Shaping a nanobody against a Bacteroidota SprT domain-containing protein

The site on this SprT domain-containing protein from Bacteroidota is largely helical, and it mixes leucine, isoleucine, proline and tyrosine with charged and amide side chains. A binder must cover the nonpolar surface while offering partners to any polar groups it removes from water. Here the binder is a nanobody, with a framework supporting three loops, CDR1 to CDR3. All structures and binding effects are computed predictions, not measurements.

Target sequence: MGDTLKFKHILSKYLPDDFVPYITDLIIQSDVKFKIVAPRRTKLGDFKAKGNESNKSQITINGDLNPYAFLITTLHELAHLYTFNKYKYKVRPHGKEWKREFSILLNPILIHDALPNELKFALEKSIQNLKASSCSDIHLSRVLKKYDPSKRTVSLEELDENTPFTINKKTYLKGKLRRTRYLCKEMSSGKSYLIHALAEVNKLE

Starting nanobody: EVQLVESGGGLVQAGGSLRLSCVASGITSKNKIRAWYRQPPGNERDWVATISTSFSSYADSVKGRFTVSRDNAKNTLYLQMNSLEPEDTATYYCWDFFAQIWGQGTLVTVSS

Co-folded model of the target and the binder:
């Protein structure tokens, strides 16, 4: 019970809120080692089956994914886990068994009101096109990318005074310059910080 | 050994109601997620509803008419079906996500 609450709290930082309970239950009931890791360029998630070196299977997911990409990547790796738990190595990694598991896992989110319609349609299309190879669907990837945070990175000095901005998901209000740094007030804490004039920040819109 | 047994199917007139049960045996507190599927005559199995500890979701064709619920003390999953239509005629199956098994099914026939 306590571990479940802690895990839900962690996942709420990465998943759309409405799907946190579903994903939490899927992970906890499987007893998988679930890790959120630093971003990798070659893969968004990974499944490693238990074996001689470990008594638990492991899933790793890149920590920089937007919430919907995180959700879909996690379900992709969970499909590998559930397929492995039932069939071990007797089936192909992306064969019909994996496709069935992935469809079963996706059903409750595809129809859910909290899933944006454009993403629902892209996912449905992607499921119809699933082959033995990887799920590299460019249309789905394009739609998912729309949910990335706005890429309005600018240097802090380019903003007007009293303009709100974010760094590392914290919101600041730009104040006056002091030599090479601006005195900025963090809005949630009320504390002030000196932030370098050339720091890359996200302009709030 | 995990077993799922569905019951509560039968013949009902359009507009009527039925409540299906899926009793699970041989399971533990780890079996948190279950689902209802249905297979219309001559067709593939279609997803109906999924429930976990605090999450539920429904296929569009049954939303507002069907309600999934569970009684963990009895290891039983329920499907309350209201405002039944002839298109709801199918064999209804219970699926357990942890055990990865189906029940034997219970037939629901909705007459016009």
């Amino acid at each position: 019970m306590g571990d479940t609450l802690k895990f839900k709290h962690i996942l709420s930082k990465y998943l759309p809120d409405d799907f946190v309970p579903y994903i939490t239950d899927l992970i906890i009931q499987s007893d998988v080692k679930f890790k959120i890791v630093a971003p990798r360029r070659t893969k968004l998630g990974d499944f490693k089956a238990k074996g001689n070196e470990s008594n638990k299977s492991q899933i790793t997911i890149n920590g920089d994914l937007n919430p919907y990409a995180f959700l879909i990547t996690t379900l992709h790796e969970l499909a590998h886990l559930y397929t492995f738990n039932k069939y071990k190595y007797k089936v192909r990694p992306h064969g019909k068994e994996w496709k069935r598991e992935f469809s079963i896992l996706l059903n409750p989110i595809l129809i859910h009101d909290a899933l944006p319609n454009e993403l629902k349609f892209a996912l449905e299309k992607s499921i119809q096109n699933l082959k033995a190879s990887s799920c590299s669907d460019i249309h789905l990837s394009r739609v998912l990318k729309k949910y990335d945070p706005s890429k309005r990175t600018v240097s802090l000095e380019e903003l007007d005074e009293n303009t709100p901005f974010t760094i590392n998901k914290k919101t600041y209000l730009k104040g006056k310059l002091r030599r090479t740094r601006y005195l900025c007030k963090e809005m949630s804490s009320g504390k002030s910080y000196l932030i370098h004039a050339l720091a890359e920040v996200n302009k709030l819109e | 050994e995990v077993q799922l047994v569905e019951s509560g199917g039968g013949l009902v007139q359009a507009g009527g109601s039925l409540r299906l049960s899926c009793v699970a045996s041989g399971i533990t507190s780890k079996n948190k997620i279950r689902a209802w599927y249905r297979q219309p005559p001559g067709n593939e199995r279609d997803w109906v509803a999924t429930i976990s500890t605090s999450f539920s979701s429904y296929a569009d064709s049954v939303k507002g008419r069907f309600t999934v619920s569970r009684d963990n003390a009895k290891n039983t999953l329920y499907l309350q079906m209201n405002s039944l239509e002839p298109e709801d005629t199918a064999t209804y199956y219970c699926w357990d996500f942890f055990a990865q098994i189906w029940g034997q099914g219970t037939l629901v026939t909705v007459s016009s």

Numbering runs sequentially along each chain, not by an antibody scheme. Mutations are always in the binder. Each candidate is made from and compared with the baseline, the best design so far, and its mutations carry forward only if it improves on that design.

1. Thr50 to Ser changes a CDR2 residue that rests against target Pro108. The calculation strongly disfavors this candidate and finds no reliable binding mode. Serine keeps the hydroxyl but lacks the methyl group, which suggests that the methyl matters for packing against the proline ring.

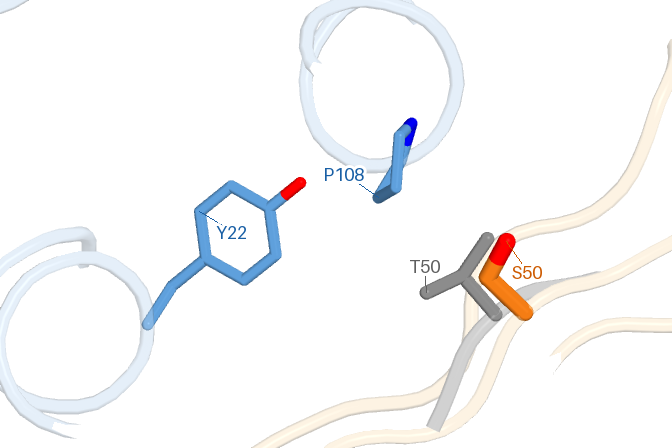
Thr50 to Ser beside target Tyr22 and Pro108, with the old side chain gray, the new one orange and target residues blue. Here and below, any dashes link polar atoms that lie close in one sampled model; only those that persist from model to model count as bonds in the text.

2. Ile33 to Phe alters a CDR1 side chain nestled among target Tyr22, Asp25, Leu26 and Gln29. It is heavily disfavored, and the complex cannot be modelled with confidence. A rigid aromatic ring is probably too large for this space.

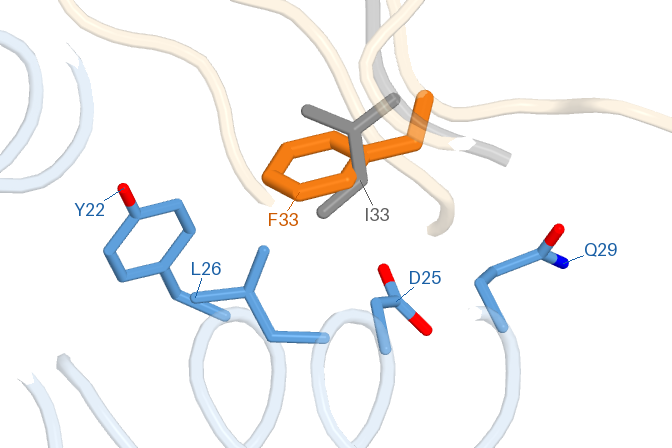
Ile33 to Phe among target Tyr22, Asp25, Leu26 and Gln29.

3. Phe55 to Leu replaces a CDR2 ring that contacts target Phe19, Tyr22, Pro108 and His112. The calculation disfavors the change. Leucine reaches only target Tyr22, and binder Lys32 and Ser52 lose their contacts with target Asp25, although binder Gln100 now meets target Tyr82. The smaller side chain seems unable to span the patch that the ring covers.

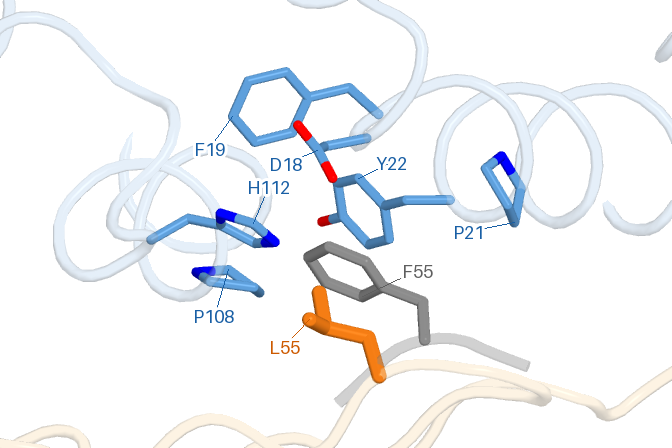
Phe55 to Leu near target Phe19, Tyr22, Pro108 and His112.

4. Trp95 to Asp, Phe97 to Ile and Phe98 to Ser come together in CDR3. In the baseline, Trp95 lies against target Ile104, Phe97 against target Leu26, Ile104 and Leu105, and Phe98 against target Gln29. The combination is disfavored by a wide margin and yields no dependable structure. Placing a charge beside target Ile104 may be costly, but no single mutation can be blamed.

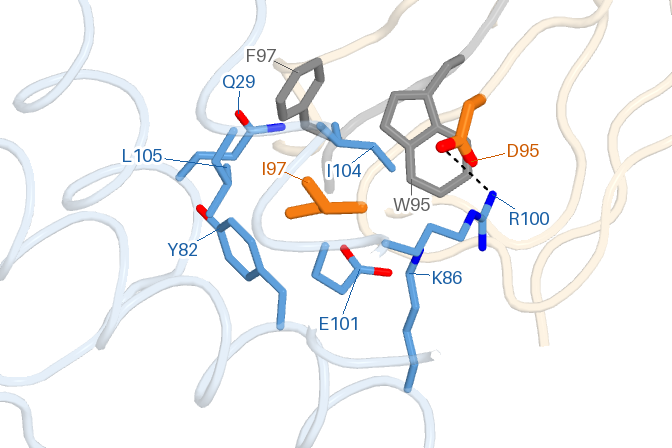
Phe97 to Ile and Trp95 to Asp near target Gln29, Tyr82, Ile104 and Leu105.

5. Phe97 to Gln puts an amide in place of the CDR3 ring that touches target Leu26, Ile104 and Leu105. This candidate is favored by the calculation and becomes the baseline. Gln97 retains only the contact with target Leu26. In the framework, Asp60 loses its salt bridge to target Lys120, and Lys63 its hydrogen bond to the backbone of target Ile111. These losses do not explain the gain, though a flexible polar side chain may be easier to accommodate here.

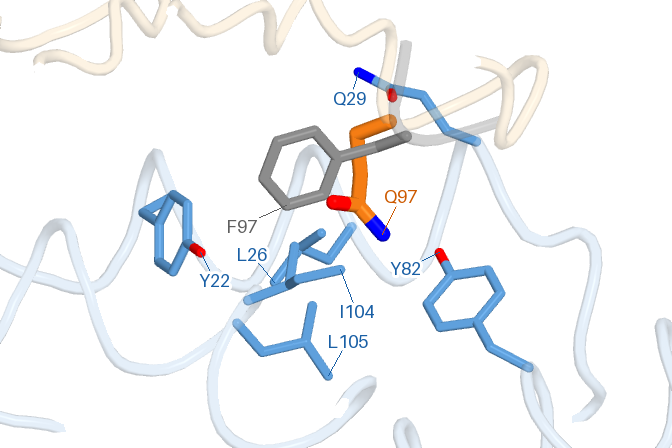
Phe97 to Gln near target Leu26, Tyr82, Ile104 and Leu105.

6. Lys32 to His changes a CDR1 residue lying against target Asp25. The result is strongly disfavored, with the binder's placement left uncertain. Lysine's reach and positive charge plausibly suit the acidic neighbor better than a short, mostly neutral ring does.

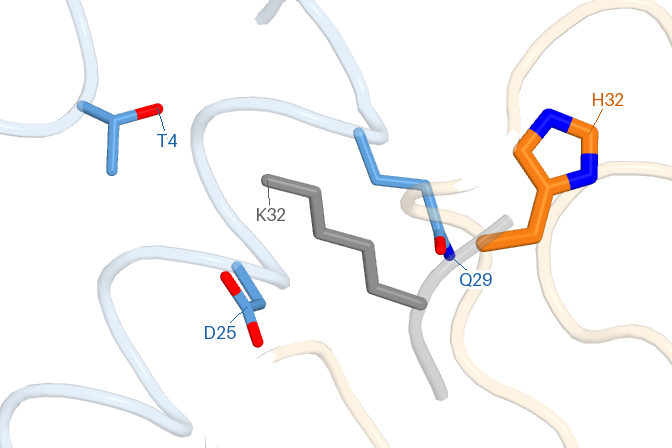
Lys32 to His near target Thr4, Asp25 and Gln29.

7. Gln100 to Ile alters the CDR3 residue that now leans on target Tyr82. The calculation weighs heavily against it and settles on no clear arrangement. Isoleucine branches close to the backbone and has no side-chain hydrogen bonding, so it may fit poorly near the charged target residues Lys86 and Glu101.

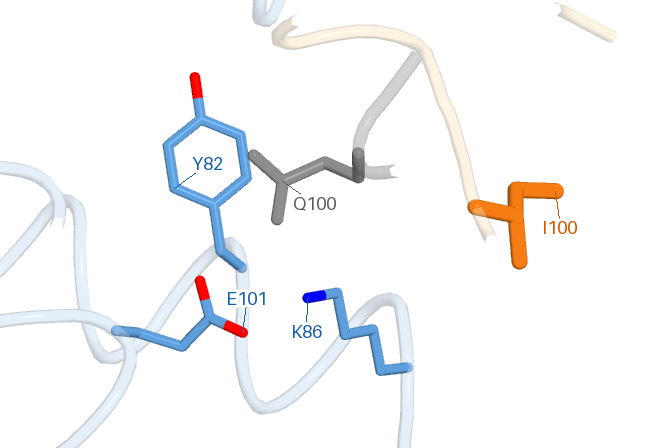
Gln100 to Ile overlaid on the baseline pose, with target Tyr82, Lys86 and Glu101.

8. Thr50 to Gln, Ser54 to Val and Ser57 to Trp all fall in CDR2. Thr50 and Ser57 touch target Pro108, with Ser57 also hydrogen bonding to its backbone, while Ser54 touches target Pro21. This set is sharply disfavored, and no trustworthy complex emerges. Every replacement is larger, so crowding is a reasonable guess, though the effects cannot be separated.

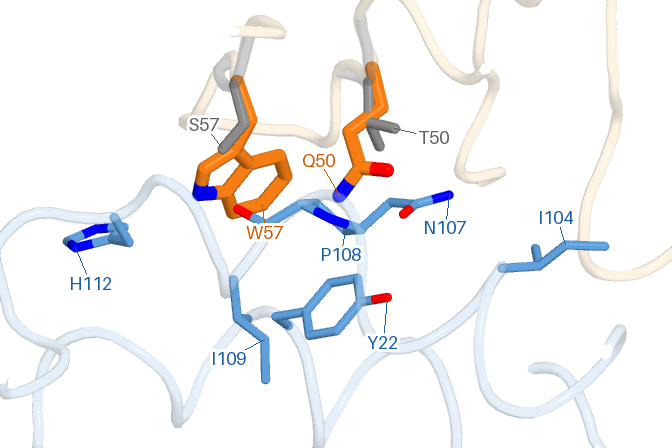
Ser57 to Trp and Thr50 to Gln overlaid on the baseline pose, near target Asn107, Pro108 and His112.

9. Phe55 to Lys replaces the CDR2 ring, which in this baseline contacts target Tyr22, Pro108 and His112. The calculation strongly disfavors it and cannot place the binder reliably. A flexible, charged chain is probably a poor substitute for a flat nonpolar face among these target rings.

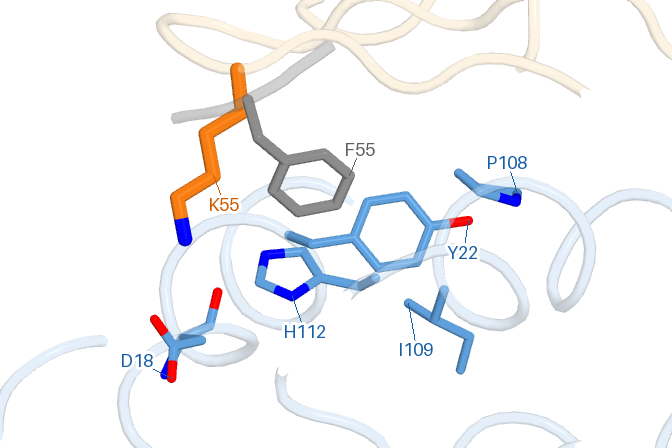
Phe55 to Lys overlaid on the baseline pose, near target Tyr22, Pro108 and His112.

10. Phe55 to Tyr adds a hydroxyl to that same ring, set against target Tyr22, Pro108 and His112. Even this modest change is heavily disfavored, leaving no credible binding mode. The hydroxyl may lack room or a hydrogen-bond partner. Taken with leucine and lysine, it suggests that both the shape and the nonpolar character of phenylalanine matter.

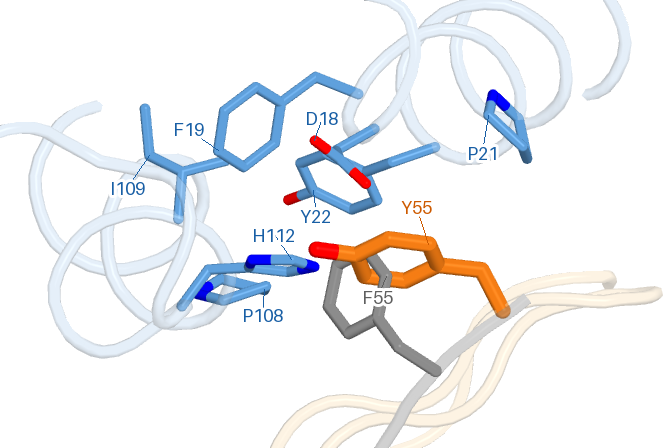
Phe55 to Tyr near target Phe19, Tyr22, Pro108 and His112.

11. Ser54 to Tyr changes the CDR2 residue next to target Pro21. The candidate is greatly disfavored, and its contacts cannot be assigned with confidence. The loop may pass too close to the target helix to admit a ring.

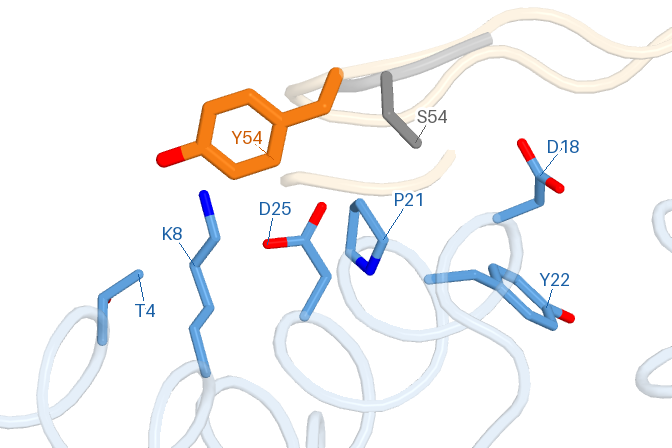
Ser54 to Tyr near target Lys8, Pro21 and Asp25.

12. Thr53 to Ser, Phe55 to Ser and Tyr58 to Ser shorten side chains along CDR2. Thr53 hydrogen bonds to target Asp25, Phe55 covers target Tyr22, Pro108 and His112, and Tyr58 grazes target Ile111. The calculation strongly disfavors the trio and gives no firm structure. Losing Phe55 is a likely contributor given its other substitutions, but this candidate does not isolate it.

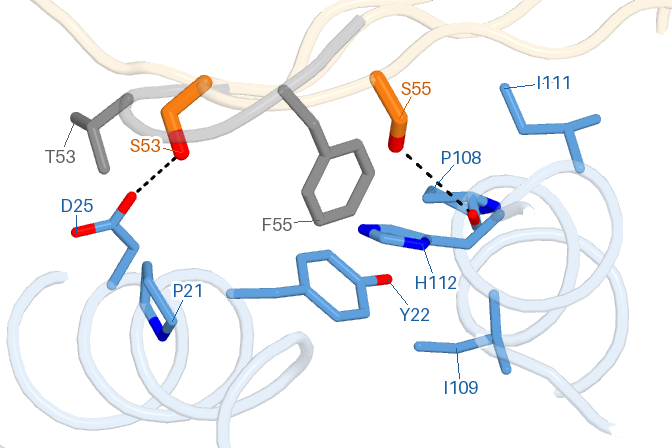
Phe55 to Ser and Thr53 to Ser near target Tyr22, Asp25, Pro108 and His112.

13. Ser54 to Leu brings an aliphatic side chain to the CDR2 position touching target Pro21. It is disfavored by a large margin, without a convincing docked arrangement. Since tyrosine fares similarly, this position appears to need something small, and perhaps polar.

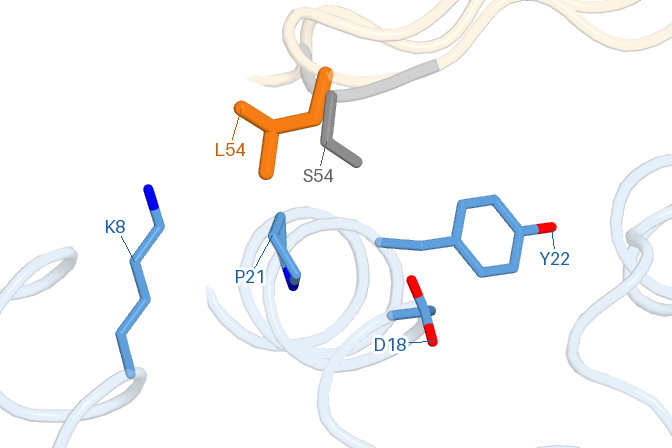
Ser54 to Leu overlaid on the baseline pose, with target Lys8, Asp18, Pro21 and Tyr22.

14. Ile33 to Val removes a carbon from the CDR1 side chain now touching target Tyr22, Asp25 and Leu26. The calculation favors it, and Val33 joins Gln97 in the baseline. On the target, valine gives up Tyr22, keeps Asp25 and Leu26, and gains Gln29, to which its backbone also hydrogen bonds. In CDR3, Gln97 and Gln100 form hydrogen bonds to target Glu101, and the Gln100 backbone bonds to target Lys86. The smaller residue may let the binder settle more closely, consistent with the penalty for phenylalanine here.

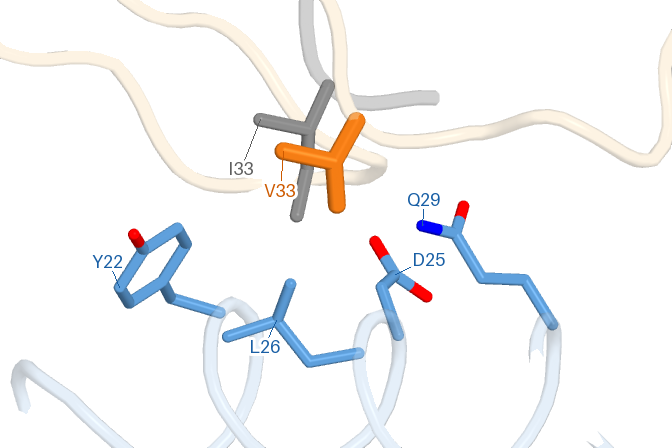
Ile33 to Val among target Tyr22, Asp25, Leu26 and Gln29.

15. Val33 to Asn, Ser52 to Met and Ser54 to Leu span CDR1 and CDR2. Val33 contacts target Asp25, Leu26 and Gln29, Ser52 hydrogen bonds to target Asp25, and Ser54 just brushes target Lys8 and Pro21. Together they are strongly disfavored, and the modelled interface is unreliable. Leu54 alone is costly in the previous baseline and methionine removes a hydroxyl partner for the aspartate, so several causes are possible.

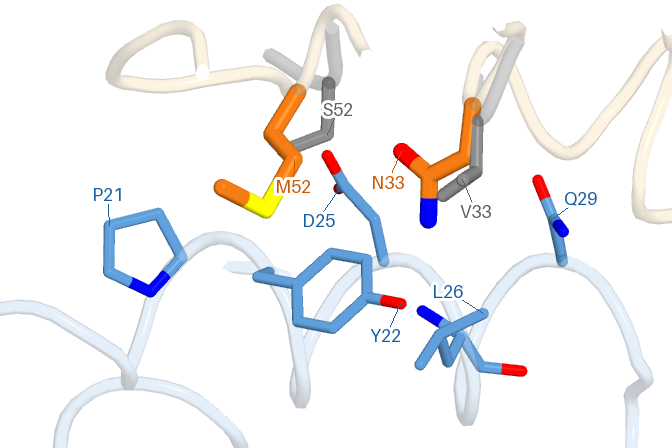
Val33 to Asn and Ser52 to Met overlaid on the baseline pose, near target Asp25, Leu26 and Gln29.

16. Thr28 to Ser alters a CDR1 residue with no persistent target contact. The calculation is essentially indifferent, so the baseline keeps threonine. Serine makes no lasting contact either, which probably explains why losing a methyl matters so much less here than at binder position 50.

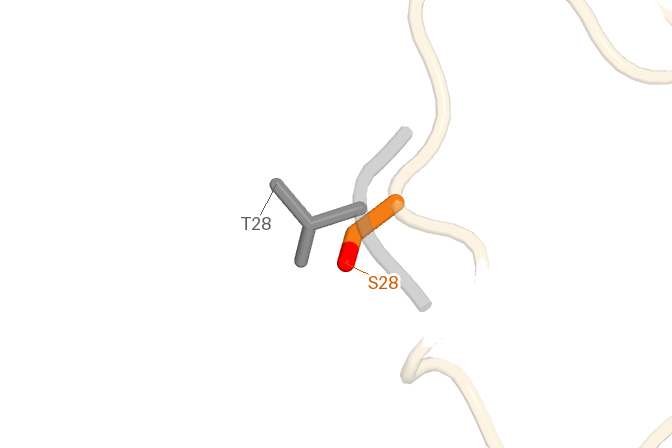
Thr28 to Ser, with no target residue near enough to draw.

17. Thr53 to Pro replaces a CDR2 residue that hydrogen bonds to target Asp25 through both backbone and side chain. The candidate is neither favored nor disfavored, and the baseline stands. Proline cannot donate those bonds and simply rests against the aspartate. Binder Gln100 gains a hydrogen bond to the backbone of target Tyr82, while binder Gln97 leaves target Leu26. The new bond or a stiffer loop may offset the losses.

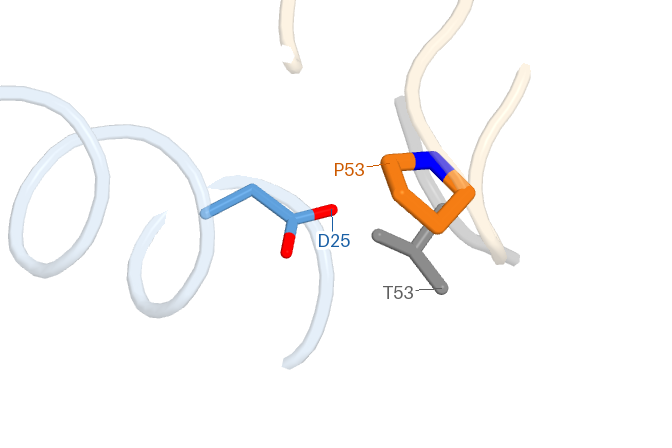
Thr53 to Pro beside target Asp25.

18. Ser52 to Thr and Thr53 to Pro in CDR2 accompany Phe98 to Lys in CDR3. Ser52 and Thr53 both hydrogen bond to target Asp25, and Phe98 lies against target Gln29. The combination is favored by the calculation, and all three mutations are kept. Thr52 preserves the bond to target Asp25 and adds packing against target Tyr22, Pro53 rests on the aspartate, and Lys98 only skims target Gln29 and Tyr82. Binder Ser54 now bonds to target Asp25 through backbone and side chain, and binder Phe55 reaches target Pro21. In CDR1, Lys32 and Val33 lose contact with target Asp25, and Val33 loses its backbone bond to target Gln29. Ser54 seems to take over the role of Thr53, but the gain cannot be credited to any one mutation.

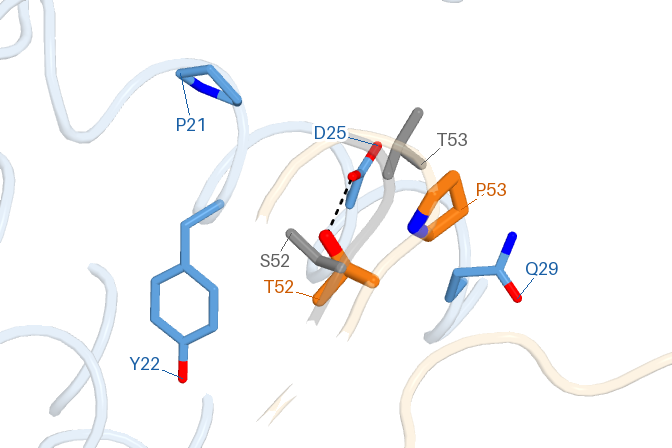
Ser52 to Thr and Thr53 to Pro near target Pro21, Tyr22, Asp25 and Gln29.

This last candidate is the best overall, carrying Ile33 to Val, Ser52 to Thr, Thr53 to Pro, Phe97 to Gln and Phe98 to Lys. The calculation strongly favors it over the starting nanobody and predicts its interface with confidence.

Final nanobody: EVQLVESGGGLVQAGGSLRLSCVASGITSKNKVRAWYRQPPGNERDWVATITPSFSSYADSVKGRFTVSRDNAKNTLYLQMNSLEPEDTATYYCWDQKAQIWGQGTLVTVSS

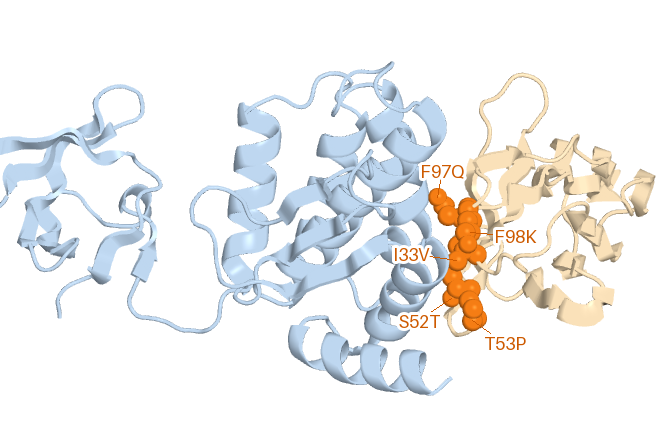
The final complex, with the target pale blue, the binder pale orange and side chains that differ from the start as orange spheres.

The predictions favor a binder that covers this target's nonpolar patches with closely fitted side chains. Binder position 55 prefers phenylalanine, set against target Pro21, Tyr22 and His112. Position 50 prefers threonine against target Pro108, and position 33 a compact valine against target Leu26 and Gln29. Binder Tyr37, Trp47, Ser57 and Trp95 line the target helix from Ile104 to Ile111, though none is tested alone.

Around that packing, the predictions favor polar partners. Small hydroxyl-bearing residues at binder positions 52 and 54 bond to target Asp25, with proline tolerated between them. Lysine is preferred to histidine at binder position 32, and glutamine suits positions 97 and 100, both against target Tyr82, with Gln100 also bonding to target Glu101. The changes to avoid are added bulk at binder position 33 or 54, trimming Thr50, putting isoleucine at 100, and replacing Phe55, even with tyrosine.